The target is the serine/threonine-protein kinase RsbW from Azospirillaceae.

Target sequence: MAEIVLVLDSRLQEIAPLADRVDEFCGSYDLPPQFAFQFNICLEEVLTNIIQHGLGGRAGRAITVRVALEGPLVTAEVVDDAPAFDPLAFEEPDIDAELDEREIGGLGVHLLRGMMDEVSYARISGHNRLRFSKRLPD

Starting binder: MSAEELRELIPIFLDTFEEVVPNFLRRNPHGDPEVKARFIILLGPRLLEKFPKLVERQRRRRARRRRRR

This is the structural model for those sequences.
């Protein structure tokens, strides 16, 4: 089992260094090139939602990101102490609302579920835990 | 961006798109096909927003690999 664990401040500026670390992790284990791309898209969507939606844009809260390779499975886990919010509970948005398609709230969830093989959420001891994983080919 | 870089990155984008669309359709088996088509069209621009970052990351990965040799 190989892993990286980062504890981030709740600031959007933390996302770019995290993405660099994920690129390094995927490169070190020669993972398919799309893995770094896809995990970083998912992490950016998840972290942006936590920081802006869950924490109201306020810095000073810790967000823990773990990325691990266990056998054929690459797993990311994001833990935060924002109010309970299950991003997987969003339904597909009704796009008859033509006023602002850019703000369709469920798009990030469909990217996550579209790219990942497993996605799960739990509320544990005052923390949100979102976990998503992708299986390596062969 | 060079032609070489583009040749390396387009497959990553296409592989991602080819995974997202069928998975979306599988998870949403009901509903108006026109609504589904519109949603799929919105996915493309969302993925393309990440393309400049992908190019920069690939340049850094290639530079690191050259130095390790």
């Amino acid at each position: 089992m190989a892993e990286i664990v980062l504890v981030l401040d709740s600031r959007l500026q933390e996302i770019a260094p995290l993405a660099d670390r994920v690129d390094e992790f995927c490169g070190s284990y020669d993972l398919p090139p799309q893995f770094a791309f896809q995990f970083n898209i998912c992490l950016e969507e998840v972290l942006t939602n936590i920081i802006q939606h869950g924490l109201g844009g306020r810095a000073g809260r810790a967000i823990t990101v773990r990325v691990a390779l266990e056998g054929p499975l690459v797993t990311a886990e994001v833990v935060d102490d924002a109010p309970a919010f299950d991003p997987l509970a969003f339904e597909e948005p009704d796009i008859d609302a033509e006023l602002d398609e850019r703000e369709i709230g469920g798009l990030g969830v469909h990217l996550l579920r579209g790219m990942m093989d497993e996605v799960s959420y739990a509320r544990i001891s005052g923390h949100n835990r979102l976990r998503f994983s992708k299986r390596l080919p062969d | 961006m060079s032609a070489e870089e583009l040749r390396e990155l387009i497959p990553i984008f296409l592989d991602t798109f080819e995974e997202v669309v069928p998975n979306f359709l599988r998870r949403n088996p009901h509903g108006d096909p026109e609504v589904k088509a519109r949603f799929i069209i919105l996915l493309g621009p969302r993925l393309l927003e990440k393309f400049p970052k992908l190019v920069e990351r690939q340049r850094r990965r290639r530079a690191r690999r050259r130095r390790r040799r």

None of these binders has been made or tested, and every structure and binding effect described is a prediction.

## Mutant 1

Q: What do E19M, L43S and R64L do to the starting binder?

A: Predicted affinity is about the same, so the start remains the working design. Binder E19 hydrogen-bonds to target Q38 and forms a salt bridge with K134, whereas methionine rests against M115. Position 43 shrinks and now only grazes target L111 and L107, and position 64 loses its faint contact with D23 and E24. Gains and losses may be cancelling.

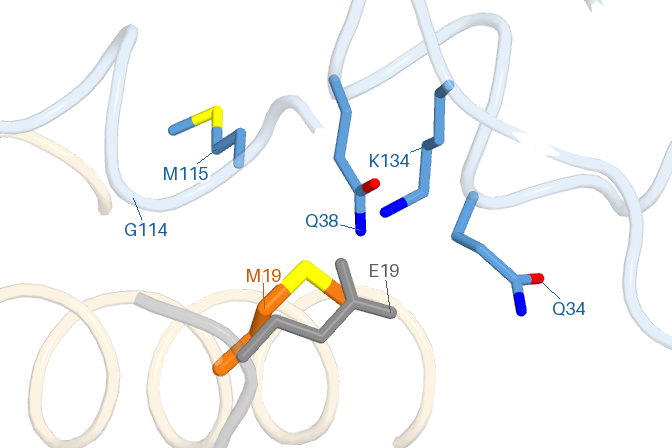
E19M near target Q38, M115 and K134, with the old side chain gray, the new one orange and target residues blue. Dashes in these pictures mark polar contacts in a single prediction; the text goes by what most predictions agree on, which may be fewer bonds.

## Mutant 2

Q: How does L54F, in the binder's second helix, fare?

A: It comes out far ahead in the prediction and becomes the working design. Both leucine and phenylalanine touch target F37, but a flat aromatic ring probably offers it a broader, better-matched surface. Binder F51 also settles against F37, while K50 loses contact with it.

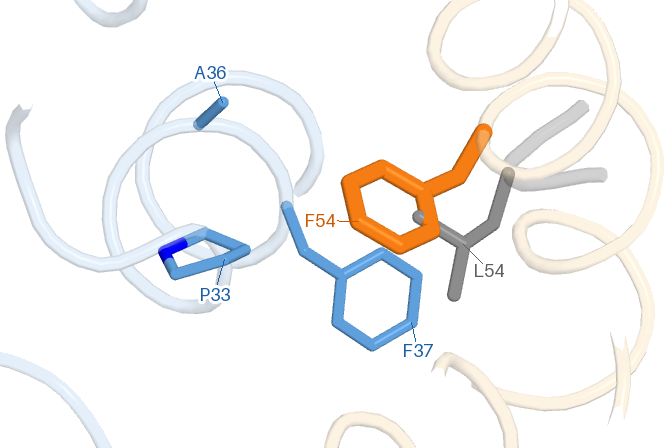
L54F with target P33, A36 and F37.

## Mutant 3

Q: What is the effect of I10V in the first helix?

A: The predicted effect is neutral, and the substitution is not kept. Neither side chain makes lasting contact with the target, which probably explains why trimming a methyl group goes unnoticed.

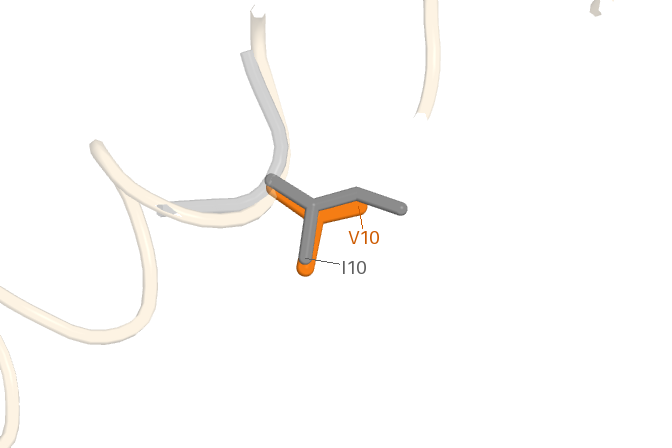
I10V, with no target residue near enough to draw.

## Mutant 4

Q: What happens with I12V, two residues along?

A: Predicted affinity is higher, and V12 joins the working design. Valine lies against the same target residues as isoleucine, P33, Q34 and F37, while binder L43 loosens from target L111. The smaller side chain may fit more comfortably, but the contacts do not explain the gain.

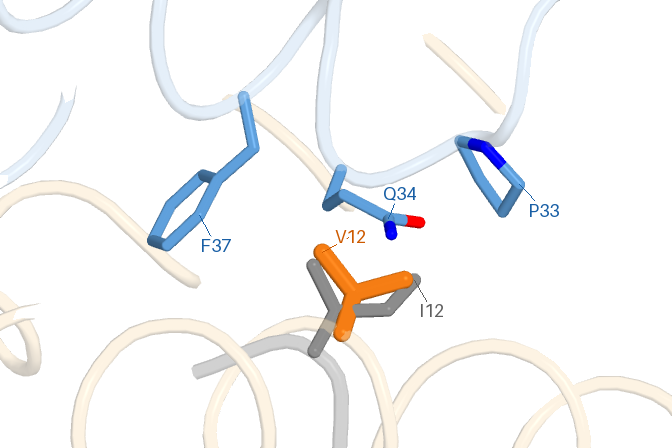
I12V beside target P33, Q34 and F37.

## Mutant 5

Q: How do V35T and K50H perform together?

A: The predicted effect is positive, and both are carried forward. Binder position 35 goes from resting on target I95 to just brushing it. At position 50, histidine keeps lysine's contact with target I41 and E44 but replaces the salt bridge to E44 with a hydrogen bond. A compact ring may suit this partly nonpolar, partly acidic spot, though either substitution could be responsible.

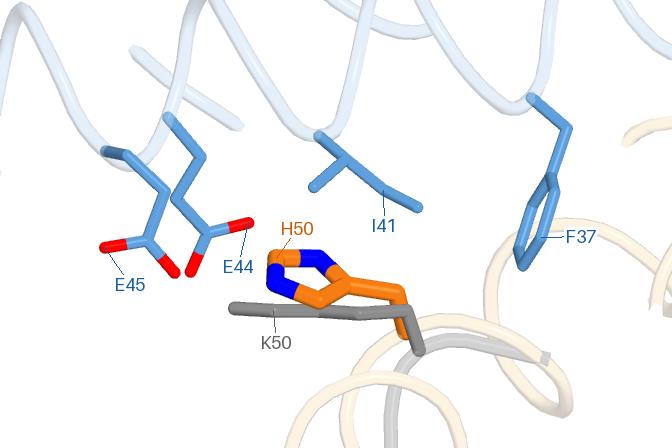
K50H with target F37, I41, E44 and E45.

## Mutant 6

Q: What comes of pairing F24L with F51L?

A: Predicted affinity is much lower, so neither is kept. Binder F24 reaches target I95 and H110, but leucine reaches only H110. At position 51, leucine hardly meets the target F37 that phenylalanine lay against. Binder L43 and L47 gain contact with L111, while F39 loses L107 and F54 loses P33. Thinner packing at the two sites is a plausible cause, but their shares cannot be separated.

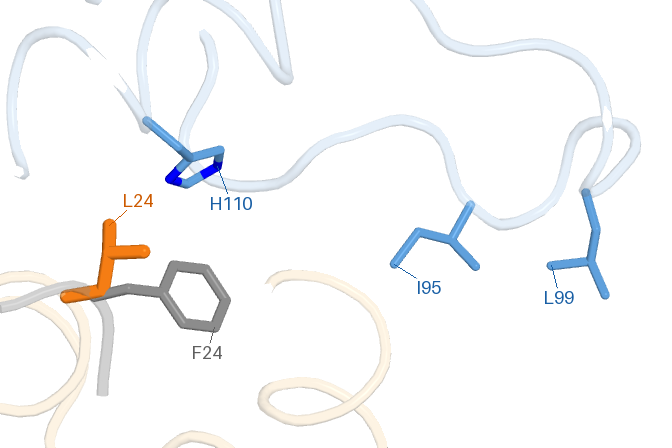
F24L near target I95, L99 and H110.

## Mutant 7

Q: Where do T16Q, F51Y and F54W leave the binder?

A: The mutant falls far behind in the prediction and is set aside. Binder Q16 retains threonine's contacts with target F37 and Q38, including the hydrogen bond, but loses M115. Y51 only skims F37, and W54 holds F37 but gives up P33. All three side chains grow around the same target ring, so crowding is possible, though no single substitution can be blamed.

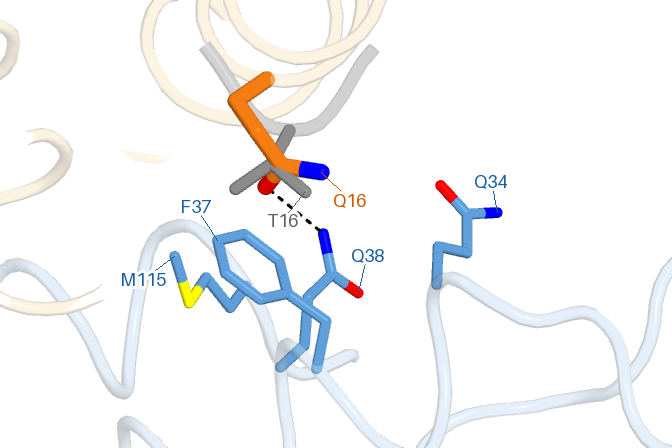
T16Q with target Q34, F37, Q38 and M115.

## Mutant 8

Q: What about N28F and G31A in the loop between the helices, with R69Q at the C-terminus?

A: This mutant comes out ahead in the prediction, and all three enter the working design. Binder N28 only brushed target H110, whereas phenylalanine lies against both H110 and I95. Binder R27 also gains a hydrogen bond to H110. Positions 31 and 69 have no lasting target contact before or after. The new ring is the most visible explanation, but alanine could also steady the loop, and none was tried alone.

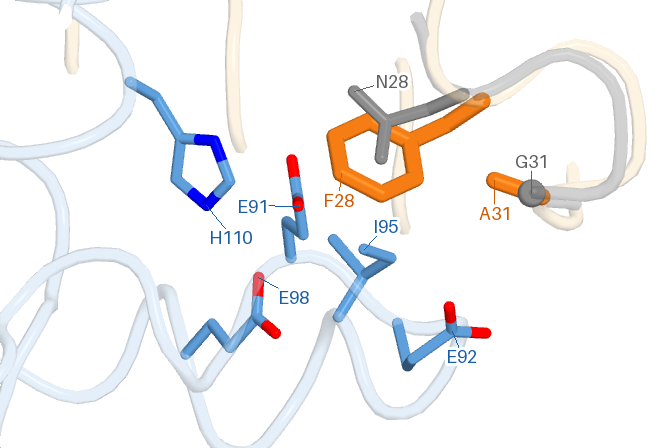
N28F and G31A near target E92, I95 and H110.

## Mutant 9

Q: What does L43I do?

A: Predicted affinity hardly moves, and leucine stays. Binder L43 only grazes target L111, while isoleucine nestles against L107 and L111. Binder R38 gains a salt bridge with target D96, and R46 loses its packing against E45. Closer contact at position 43 does not seem to be what limits this binder.

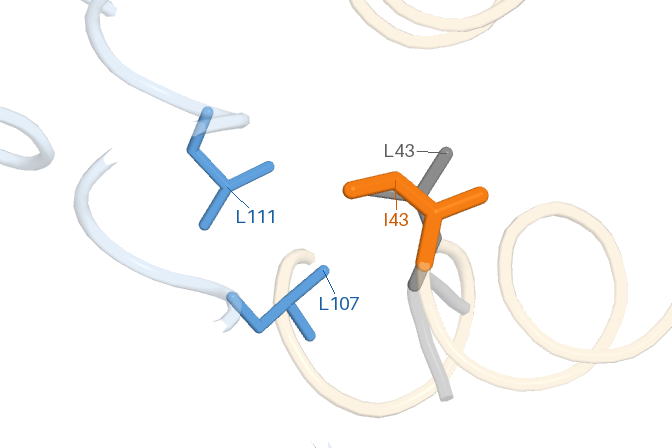
L43I beside target L107 and L111.

## Mutant 10

Q: How does E19Q fare by itself?

A: It comes out level in the prediction and is not adopted. Binder position 19 keeps its hydrogen bond to target Q38, and its salt bridge with K134 becomes a hydrogen bond. Glutamine's amide, which unlike a carboxylate can donate hydrogen bonds, also reaches the backbone of G114 and M115. Elsewhere, binder R57 loses its salt bridge with target D23. The charge at position 19 appears replaceable.

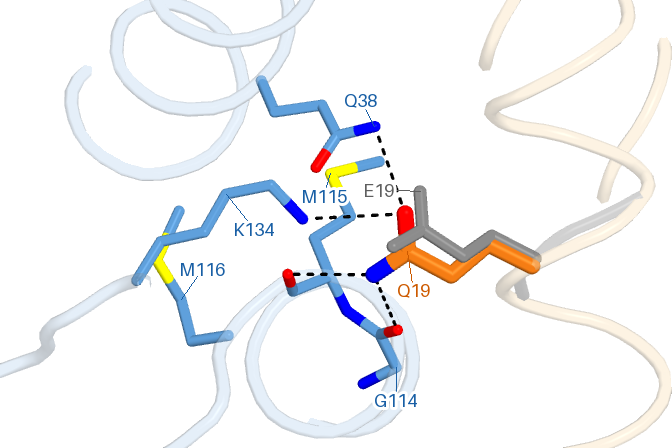
E19Q with target Q38, G114, M115 and K134.

## Mutant 11

Q: What follows from F51R together with R61N?

A: The predicted effect is strongly negative, and the working design stands. Binder F51 lay against target F37, but arginine finds no stable partner. R61 touched target G27 and hydrogen-bonded to its backbone, whereas asparagine only skims D23 and E24. Binder R57 also loses contact with D20, and Q58 its hydrogen bond to D23. A charged side chain seems ill-suited to F37, although this mutant alone cannot assign the loss.

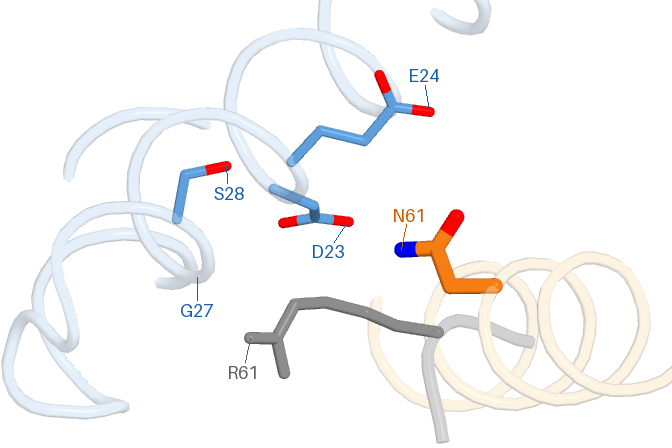
R61N near target D23, E24, G27 and S28.

## Mutant 12

Q: What is the result of H50F?

A: Predicted affinity is essentially unchanged, so histidine remains. Binder H50 touches target I41 and E44 and hydrogen-bonds to E44 and E45. Phenylalanine cannot make those bonds, but it spreads across F37, I41, E44 and E45. The salt bridge from binder R57 to target D23 also disappears. Wider packing may offset the polar losses, suggesting that either ring serves here.

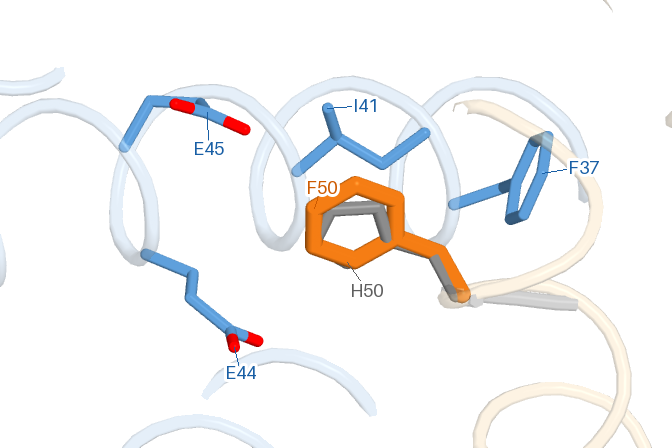
H50F with target F37, I41, E44 and E45.

## Mutant 13

Q: What does R61N do alone?

A: The predicted effect is negligible, and R61 is retained. Binder position 61 exchanges its hold on target G27 for a hydrogen bond to D23. Among other adjustments, binder F28 trades target I95 for P93, and T35 loses a hydrogen bond to D96. Since R61N is tolerated on the same working design, F51R is the likely source of the large predicted loss in mutant 11.

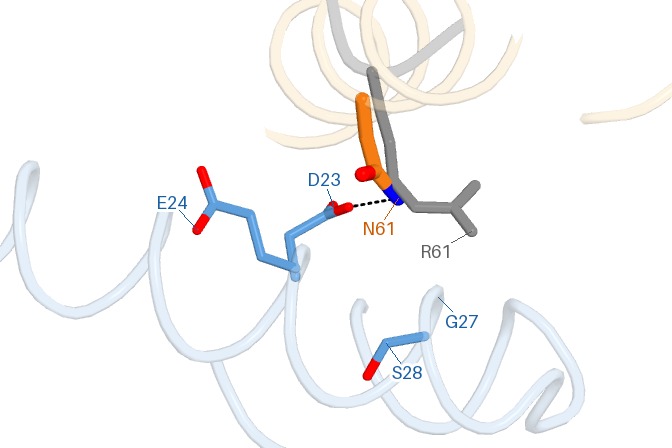
R61N with target D23, E24, G27 and S28.

## Mutant 14

Q: How does E19Q combine with I41E?

A: The pair comes out about even in the prediction and is not kept. Binder Q19 again hydrogen-bonds to target Q38 and the backbone of G114 and M115, this time without K134, while N23 loses its bond to G114. Binder position 41 has no lasting target contact as either residue, which may be why a new charge is tolerated.

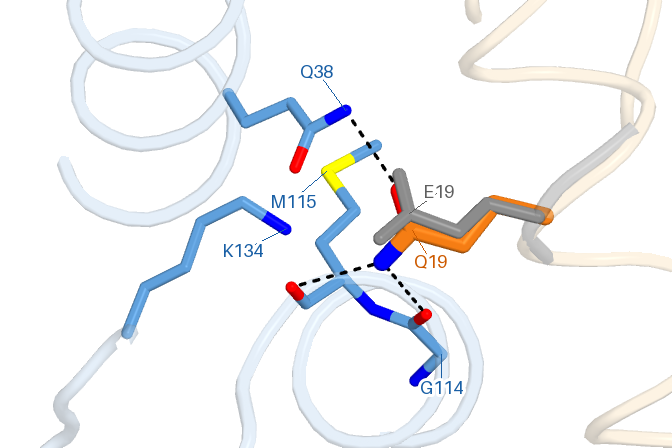
E19Q near target Q38, G114, M115 and K134.

## Mutant 15

Q: What happens with F54P?

A: Predicted affinity is far lower, and phenylalanine stays. Binder F54 covers target P33 and F37, while proline holds neither. Proline also lacks the backbone NH that a helix relies on, so it may distort the second helix. In keeping with that, nearby R57 loses contact with target D20, and Q58 its hydrogen bond to D23.

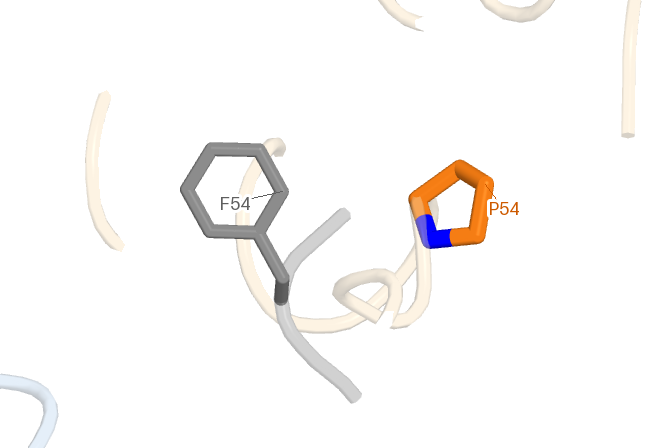
F54P, with the old binder laid onto the new pose and no target residue near enough to draw.

## Mutant 16

Q: And E19Q with Q58M?

A: There is no clear change in predicted affinity, so neither is adopted. Binder Q19 bonds to target Q38, K134 and the backbone of G114 and M115. M58 gives up glutamine's hydrogen bond to target D23 and only brushes D23 and P33. Binder R57 loses its salt bridge with D23, while R65 gains one with D30 and a hydrogen bond to the G27 backbone. These polar contacts seem able to stand in for one another.

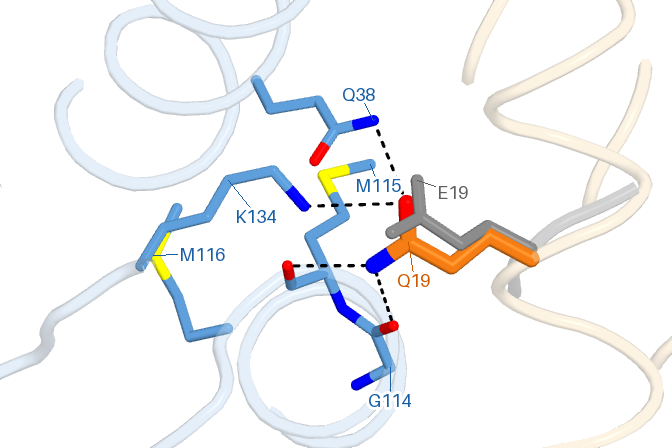
E19Q with target Q38, G114, M115 and K134.

## Mutant 17

Q: How does R57Y fare?

A: It comes out far behind in the prediction and is dropped. Binder R57 stretches along target A19, D20, D23 and N40, forming a salt bridge with D23. Tyrosine instead lies against D23, A36 and F37 and hydrogen-bonds to the P33 backbone. The binder shifts, with V12 losing P33, Q34 and F37 while F17 meets I41 and M115. Other mutants lost the D23 salt bridge without a predicted penalty, so a bulky ring intruding near F37 and displacing the binder is the likelier cause.

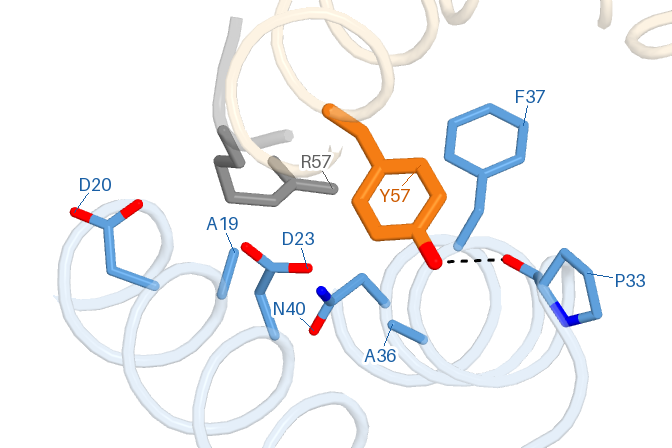
R57Y with target D20, D23, P33, A36, F37 and N40.

## The final design

The best design overall is mutant 8, which carries I12V, N28F, G31A, V35T, K50H, L54F and R69Q. It is far ahead of the start in the prediction, and its interface is modelled with confidence.

Final binder: MSAEELRELIPVFLDTFEEVVPNFLRRFPHADPETKARFIILLGPRLLEHFPKFVERQRRRRARRRRRQ

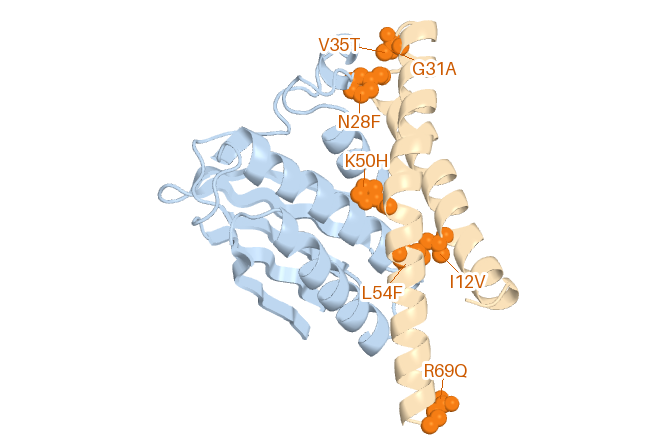
The whole final complex, with the target pale blue, the binder pale orange and the side chains that differ from the start as orange spheres.

## What this target wants

The predictions favor close, mostly nonpolar packing around target F37, supplied by binder V12, T16, F51 and F54. The clearest single gains are phenylalanine at 54 and valine at 12. Phenylalanine also looks preferable at 51, though its replacements were tried only in combination.

A second patch, around target I95, L99, L107 and H110, is covered by binder F24, F28 and F39. Aromatic rings appear to suit it, although positions 24 and 28 were never changed alone and 39 was not changed at all.

The target's acidic residues D20, D23, E24, E44 and E45 are met by basic and polar side chains on the binder's second helix, including R46, H50, K53, R57 and R60. The predictions favor arginine over tyrosine at 57, but accept histidine or phenylalanine at 50 and leave latitude at 19, 43, 58 and 61.

They argue against proline at 54, arginine at 51 and, less certainly, enlarging several side chains around F37 at once or shrinking F24 and F51 together.